# Reading a minibinder interface, swap by swap

The target is methylated-DNA--protein-cysteine methyltransferase from Anaeromyxobacter: MSARLRYRSPVGILTVEASDEGVFGLSFGDRGPSRPGPSARARGHLDAAARALDDYFAGRPPSLPPLVLQGSAFQRRVWEALLAIPWGETRTYGEVAEALGAAGGARAVGGANHENPVAILVPCHRVVQARGRLGGYGGGVEVKRWLLAHEAAHGPVLRPA

The starting design is an 88-residue minibinder: MSYLSEEEYERLKRTVRRFFDAEEEGDEEAVDEAFEEFIRFVTKTNRLKREIGSDDLSEEERARLKEVYEKSKAVKELILERLLRKLR

The predicted pose of the binder on its target:
């Protein structure tokens, strides 16, 4: 039994899902009404996700709640590599494959990128094709452009001296 | 600083103009190309800014990087405004 949060954002309604272990889903579109779930732990993860999304759309790099990324070992390695891509930067599918030691595996990385269960917070939108194409995106290419432009507009936060 | 001569800045302005022209014409391939060129430039700038705090930038280089960032921010805001309208 999972908890669900309907989140209104500049790119439309988002649906966030959590268990006691953490956030396991973030998708574009309305997947049903908000549901607090059976436990305070799951509700706490949804609250943390909402704060992360508030920060994200305010132009601040988010502090992530615990994530439960269910997939193959290869998929999880890809998703963890996405988390290393800094705010306001992009990588190509080939660059991600090389970072994982899977040179020539850009197509497999693309598949794993497409299967990302927690959009935005696991930043699959930061991975683009070579030759000036953005590539596909679960929320549509216009949302991908928006997210990239948003991050570009609010570049990395400068640390105090 | 290797990224922003006056010539490169003028090129960025032309790329932004091309983005809006292509959008008005409905040329999606040209929109993608112009947008990617813009994002590639900003990504390089953000990488350099992330490394700010090392001693390999002079005060003049740091000032120019800040100027580039502010100009590119204004351009980014115009693009973001257009994209948000489309998602409406």
């Amino acid at each position: 039994m999972s908890a669900r949060l309907r989140y209104r954002s500049p790119v439309g309604i988002l649906t966030v899902e959590a268990s006691d272990e953490g956030v396991f889903g973030l998708s574009f579109g309305d997947r049903g009404p908000s549901r607090p779930g059976p436990s305070a732990r799951a509700r706490g993860h949804l609250d943390a996700a909402a704060r992360a999304l508030d920060d994200y759309f305010a132009g601040r790099p988010p502090s992530l709640p615990p994530l439960v990324l269910q997939g193959s070992a290869f998929q999880r390695r890809v998703w963890e590599a996405l988390l290393a891509i800094p705010w306001g930067e992009t990588r190509t599918y080939g660059e991600v494959a090389e970072a994982l030691g899977a040179a020539g595996g850009a197509r497999a990385v693309g598949g794993a990128n497409h299967e990302n269960p927690v959009a935005i917070l696991v930043p699959c939108h930061r991975v683009v094709q070579a030759r000036g194409r953005l590539g596909g995106y679960g929320g549509g290419v216009e949302v991908k452009r928006w997210l990239l432009a948003h991050e570009a507009a609010h570049g990395p936060v400068l640390r105090p001296a | 600083m290797s990224y922003l001569s006056e010539e490169e800045y003028e090129r960025l302005k032309r790329t932004v103009r091309r983005f809006f022209d292509a959008e008005e014409e409905g040329d999606e391939e040209a929109v993608d190309e112009a947008f990617e060129e813009f994002i590639r430039f900003v990504t390089k700038t953000n990488r350099l800014k992330r490394e700010i705090g090392s001693d390999d930038l002079s005060e003049e280089e740091r000032a120019r990087l800040k100027e580039v960032y502010e100009k590119s921010k204004a351009v980014k805001e115009l693009i973001l405004e257009r994209l948000l309208r489309k998602l409406r």

Binder helices 2 and 3 meet a target helix carrying charged Glu142 and Arg145 and nonpolar Trp146, Leu148, Ala149 and Ala152. Neighboring target loops contribute Glu89, Arg91, Leu134 and accessible backbone groups. All structures and outcomes here are computed predictions, unverified by experiment.

Each trial alters the parent sequence, meaning the best design so far. Swapped residues always belong to the binder, and the partners they contact to the target.

## Trial 1: Ala74→Glu and Leu83→Ile

In helix 3, Ala74 has no steady partner, while Leu83 rests against Arg145 and Trp146. The predicted interface is about as good as that of the parent sequence, which is kept.

Glu74 finds no lasting contact, Ile83 only grazes Ala149, and binder Leu84 and Leu87 each lose a partner. These losses appear tolerable.

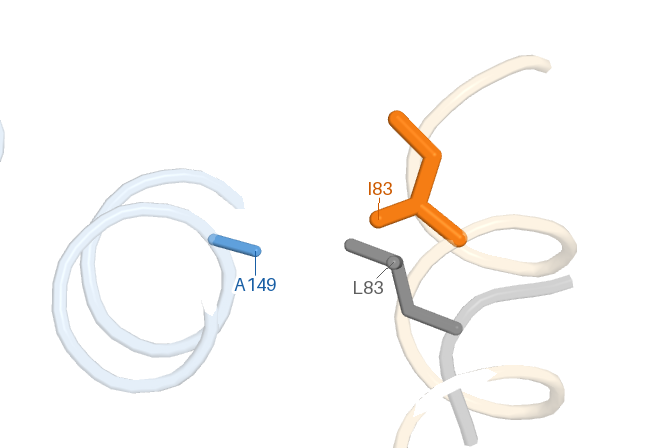
Leu83→Ile near target Ala149, with the old binder laid onto the new pose (old side chain gray, new orange, target blue). Dashes in these pictures mark polar contacts in a single prediction; the text goes by what most predictions agree on, which may be fewer bonds.

## Trial 2: Phe35→His and Ile39→Val

In helix 2, Phe35 nestles among Leu134, Arg145, Leu148 and Ala149, and Ile39 also touches Leu148. The variant is predicted to bind far less tightly than the parent sequence.

It cannot be placed reliably. Both swaps reduce nonpolar surface near target Leu148, a plausible cause, though this trial cannot separate them.

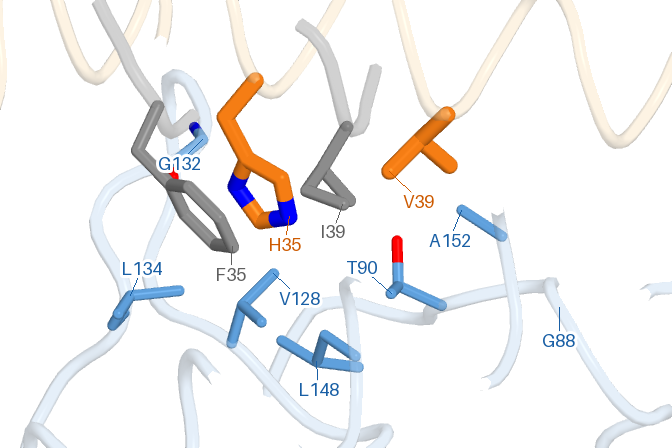
Phe35→His and Ile39→Val near target Thr90, Leu134 and Leu148.

## Trial 3: Phe35→Asp

A short carboxylate replaces the ring lying against Leu134 and Leu148. Binding is expected to deteriorate.

The pose becomes uncertain. Although target Arg145 offers an opposite charge, this mostly nonpolar patch probably cannot repay the cost of stripping water from aspartate.

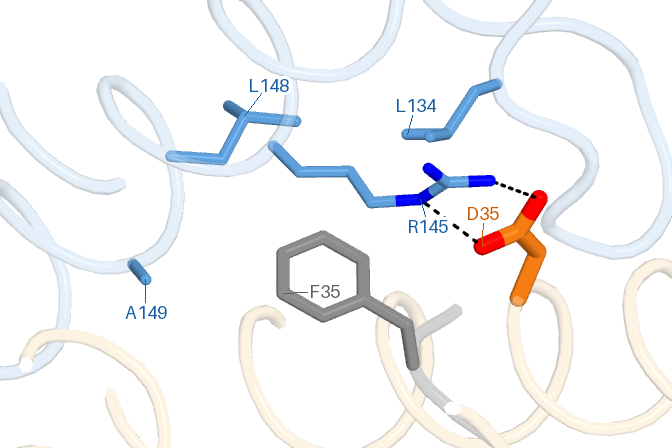
Phe35→Asp among target Leu134, Arg145, Leu148 and Ala149.

## Trial 4: Glu29→Ala

Glu29, in helix 2, makes no persistent target contact. The model says this swap strengthens the interface, and Ala29 enters the parent sequence.

Alanine has no steady partner either, but binder Ile39 now reaches Thr90. The benefit may be indirect: alanine favors helices and removes a charge from an acidic stretch of the binder.

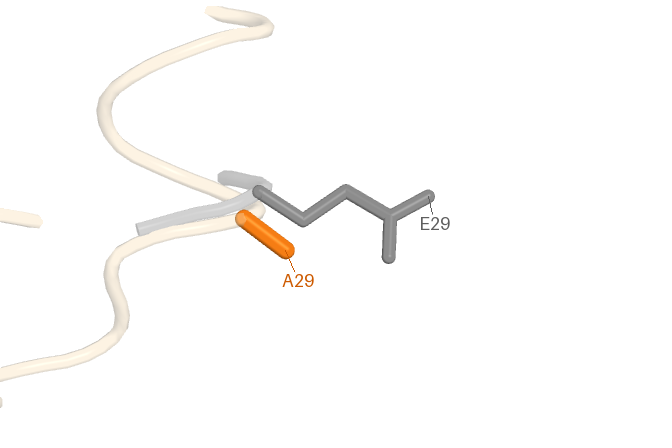
Glu29→Ala, with no target residue close enough to draw.

## Trial 5: Arg50→Glu

Arg50, in helix 2, forms a salt bridge with Glu89 while lying near positive Arg91. Reversing its charge is predicted to be unfavorable.

Glu50 holds no partner, and binder Ile39 and Thr43 lose their packing against Thr90 and Glu89, respectively. Pairing with target Glu89 seems to matter more than avoiding Arg91.

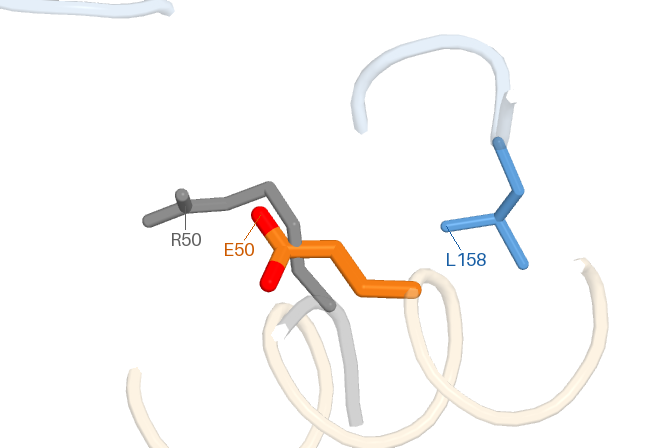
Arg50→Glu near target Leu158, with the old binder laid onto the new pose.

## Trial 6: Phe35→His

The ring contacting Leu134, Arg145, Leu148 and Ala149 now becomes histidine with no accompanying swap. The expected effect on affinity is severely detrimental.

No dependable pose emerges, so histidine does harm even without the valine of trial 2. A smaller, polar ring apparently cannot stand in for a hydrophobic one.

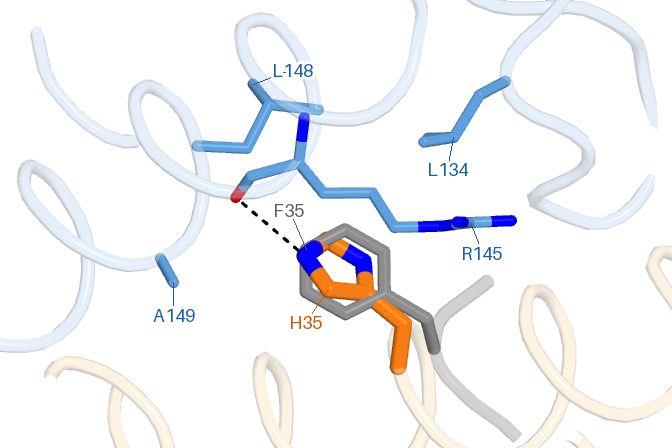
Phe35→His among target Leu134, Arg145, Leu148 and Ala149.

## Trial 7: Glu28→Lys and Arg50→Ser

Glu28, in helix 2, lies near the similarly charged Glu142, and Arg50 pairs with Glu89. The computed interface is far worse than that of the parent sequence.

Placement is unreliable, so any attraction from Lys28 remains conjecture. Losing the Arg50 bridge would fit trial 5, but either swap could contribute.

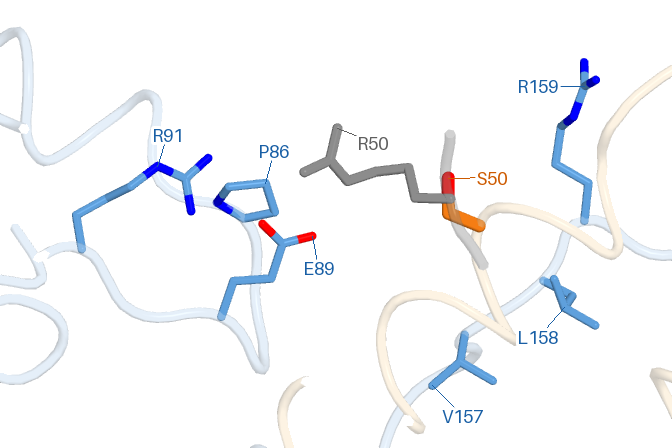
Arg50→Ser near target Pro86, Glu89 and Arg91, with the variant laid onto the earlier pose.

## Trial 8: Asn46→Gln and Leu84→Phe

Asn46, in helix 2, hydrogen-bonds to the Gly88 backbone; Leu84, in helix 3, touches Pro10 and Trp146. The variant is modelled as binding much less tightly than the parent sequence.

Its position is unresolved. A longer amide might miss the backbone, or a rigid ring might crowd its neighbors; neither swap is tested alone.

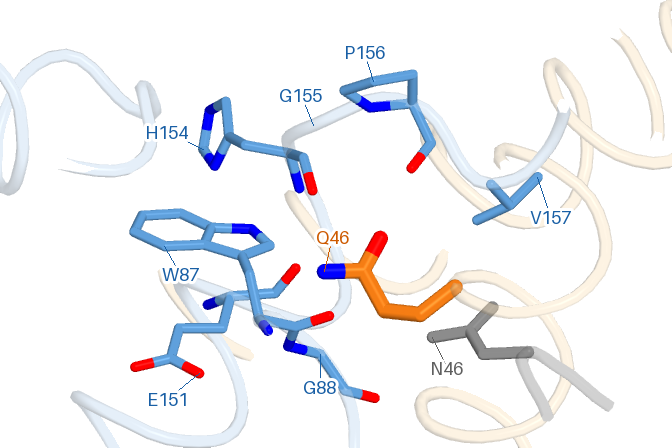
Asn46→Gln near target Trp87, Gly88 and Pro156, with the variant laid onto the earlier pose.

## Trial 9: Arg47→Leu

Arg47, in helix 2, lies against Glu89 and hydrogen-bonds to the Thr90 backbone, close to Arg91. Predicted binding deteriorates sharply.

No trustworthy pose results. Leucine lacks arginine's charge and side-chain hydrogen-bond donors, which probably suit this polar loop.

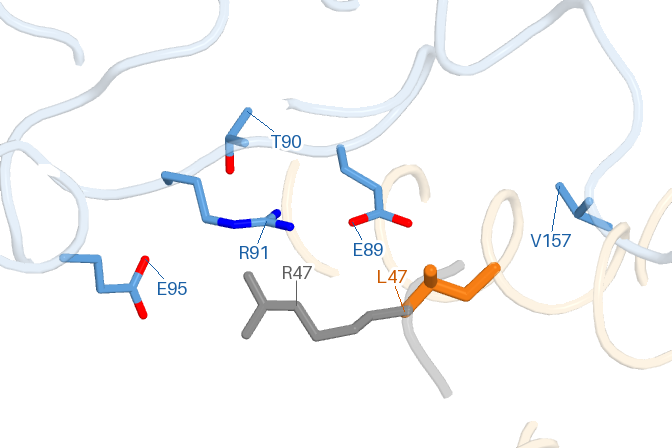
Arg47→Leu near target Glu89, Thr90 and Glu95, with the variant laid onto the earlier pose.

## Trial 10: Phe35→Pro

Proline replaces the ring covering the target's Leu134 and Leu148 patch. The model says this greatly weakens the interface.

The binder cannot be positioned with confidence. Proline likely sacrifices packing and, lacking a backbone NH, may also distort helix 2.

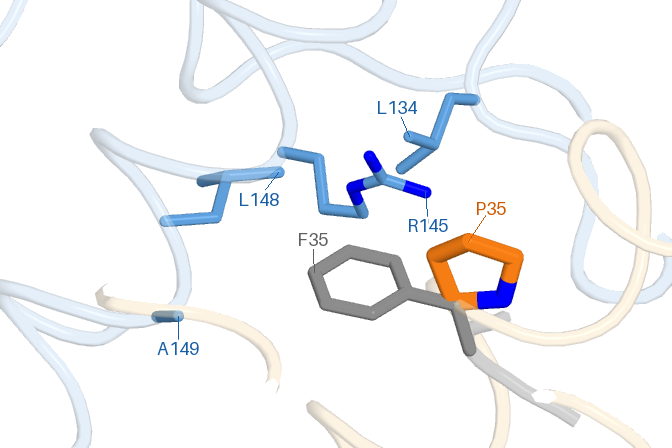
Phe35→Pro among target Leu134, Arg145, Leu148 and Ala149.

## Trial 11: Phe35→Tyr and Arg47→Leu

Phe35 occupies that same patch, while Arg47 engages Glu89 and Thr90. The pair of swaps is predicted to be highly unfavorable.

The pose is uncertain. Because Arg47→Leu alone is already very damaging, this says little about whether tyrosine's hydroxyl fits.

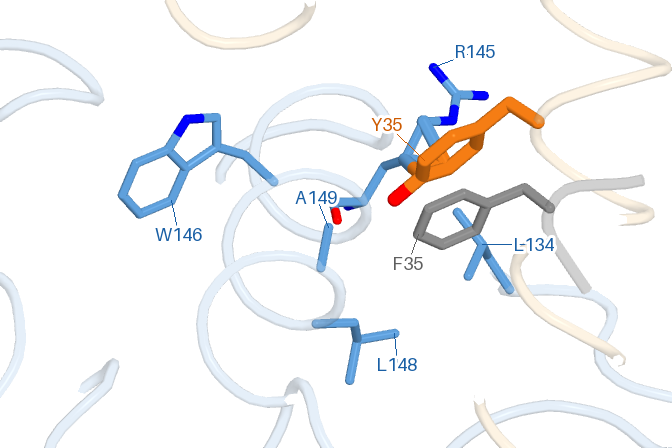
Phe35→Tyr near target Leu134, Arg145, Trp146 and Leu148.

## Trial 12: Asp32→Phe and Leu80→Ile

Asp32, in helix 2, forms a salt bridge with Arg145; Leu80, in helix 3, contacts Trp146, Ala149 and His150. The expected effect on affinity is detrimental.

The binder shifts, with Phe32 against Arg145 and Ile80 against Ala153. Binder Glu36 gains Leu134, but Phe35 loses Leu134 and Leu148, and Phe38 loses Ala149. The missing bridge and disturbed packing could both contribute.

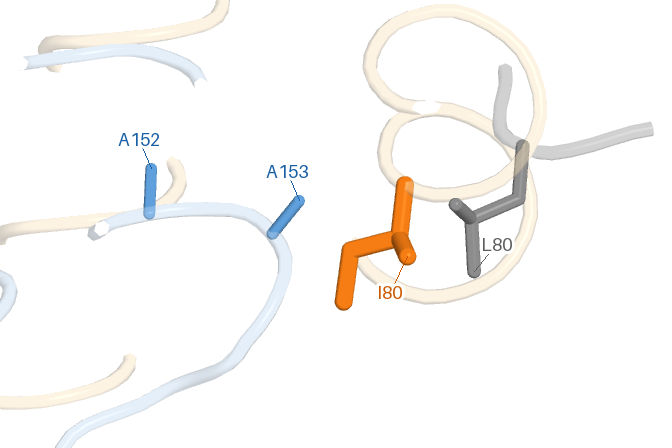
Leu80→Ile near target Ala152 and Ala153, with the old binder laid onto the new pose.

## Trial 13: Lys86→Leu

Lys86, late in helix 3, leans on Glu142 and pairs with its charge, near Arg145. The predicted interface is far poorer than that of the parent sequence.

No reliable placement is found. Leucine cannot form the salt bridge, suggesting that positive charge matters here.

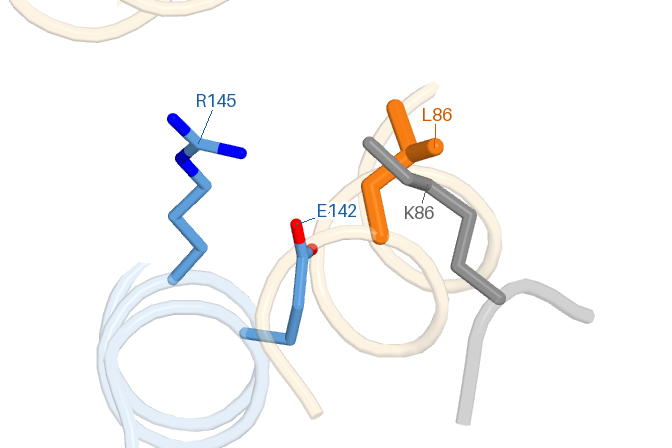
Lys86→Leu near target Glu142 and Arg145, with the variant laid onto the earlier pose.

## Trial 14: Asn46→Leu and Lys49→Arg

Asn46 hydrogen-bonds to the Gly88 backbone, and Lys49, one turn along, touches Leu158. The variant is expected to bind less tightly than the parent sequence.

Leu46 touches Gly88 and Glu89, Arg49 retains Leu158, and binder Ile39 loses Thr90. The missing hydrogen bond is a plausible cause, although the swaps are not separated.

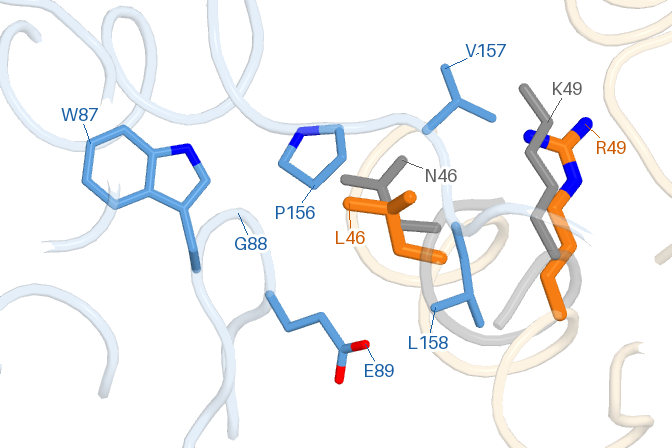
Asn46→Leu and Lys49→Arg near target Gly88, Glu89 and Leu158.

## Trial 15: Ala74→Glu and Lys76→Tyr

Ala74 lacks a steady partner; Lys76, also in helix 3, lies across Ala152 and Ala153 and hydrogen-bonds to the Ala152 backbone. Predicted binding improves greatly, and both swaps join the parent sequence.

Glu74 makes no lasting contact, while Tyr76 covers both alanines without the hydrogen bond. Binder Phe38, Arg47 and Lys49 each lose an interaction, so contacts alone do not explain the gain. A broad ring may suit these small nonpolar residues, but neither swap is isolated.

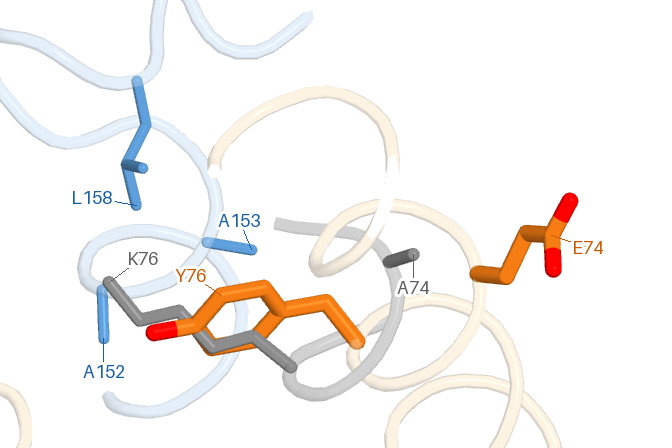
Lys76→Tyr and Ala74→Glu, with target Ala152, Ala153 and Leu158.

## Trial 16: Leu84→Met and Lys86→Arg

Leu84 touches Pro10 and Trp146, and Lys86 pairs with Glu142. The model says these swaps strengthen the interface, and both are carried forward.

Met84 and Arg86 keep the same partners. Binder Phe38 regains Ala152, and Arg47 gains a salt bridge with Glu89. Methionine's flexibility or arginine's broader charged group may refine the fit.

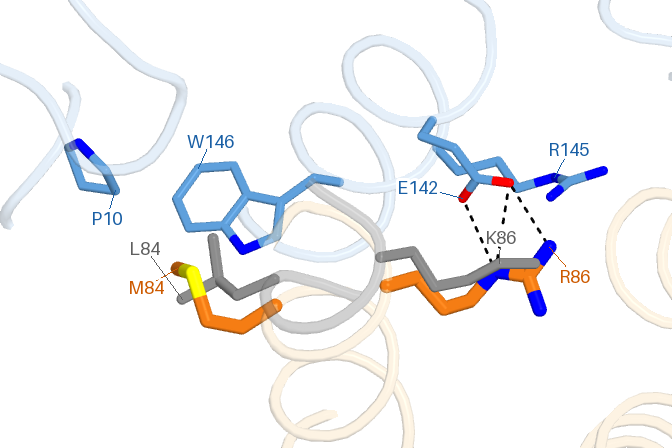
Lys86→Arg and Leu84→Met near target Pro10, Glu142, Arg145 and Trp146.

## Trial 17: Arg47→Ala and Leu83→Ile

Arg47 now bridges to Glu89 and Glu95 and hydrogen-bonds to the Thr90 backbone; Leu83 contacts Arg145 and Trp146. The combination is predicted to be strongly unfavorable.

Neither new residue holds a contact, and the pose shifts. Binder Asp32 and Phe35 gain packing, while Glu36 and Phe38 lose it. Trials 1 and 9 point to the lost arginine as the likelier cause.

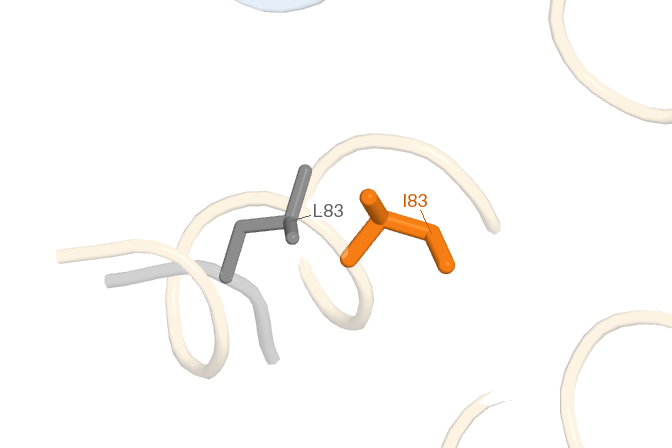
Leu83→Ile, with the old binder laid onto the new pose and no target residue close enough to draw.

## What this target wants

The best design comes from trial 16 and is predicted to bind far better than the start, with a confidently modelled interface. It carries Glu29→Ala, Ala74→Glu, Lys76→Tyr, Leu84→Met and Lys86→Arg.

Its sequence is: MSYLSEEEYERLKRTVRRFFDAEEEGDEAAVDEAFEEFIRFVTKTNRLKREIGSDDLSEEERARLKEVYEKSKEVYELILERLMRRLR

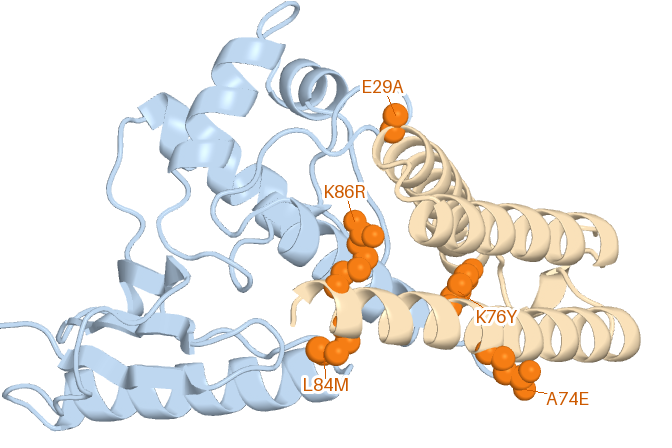
The final complex, with the target pale blue, the binder pale orange and side chains that differ from the start as orange spheres.

The predictions favor a hydrophobic center: binder Phe35 against target Leu134 and Leu148, and binder Leu80, Leu83, Met84 and Leu87 around target Trp146. They also favor alanine at binder position 29 and, tested together with Glu74, Tyr76 over target Ala152 and Ala153.

Around that center, they favor long positive side chains at binder positions 47 and 50, facing target Glu89, and at 86, facing target Glu142. Keeping the binder's Asp32 salt bridge and Asn46 hydrogen bond also looks prudent, though that evidence comes from paired swaps. The changes they most clearly disfavor in the binder are histidine, aspartate or proline at 35, leucine at 47 or 86, and a reversed charge at 50.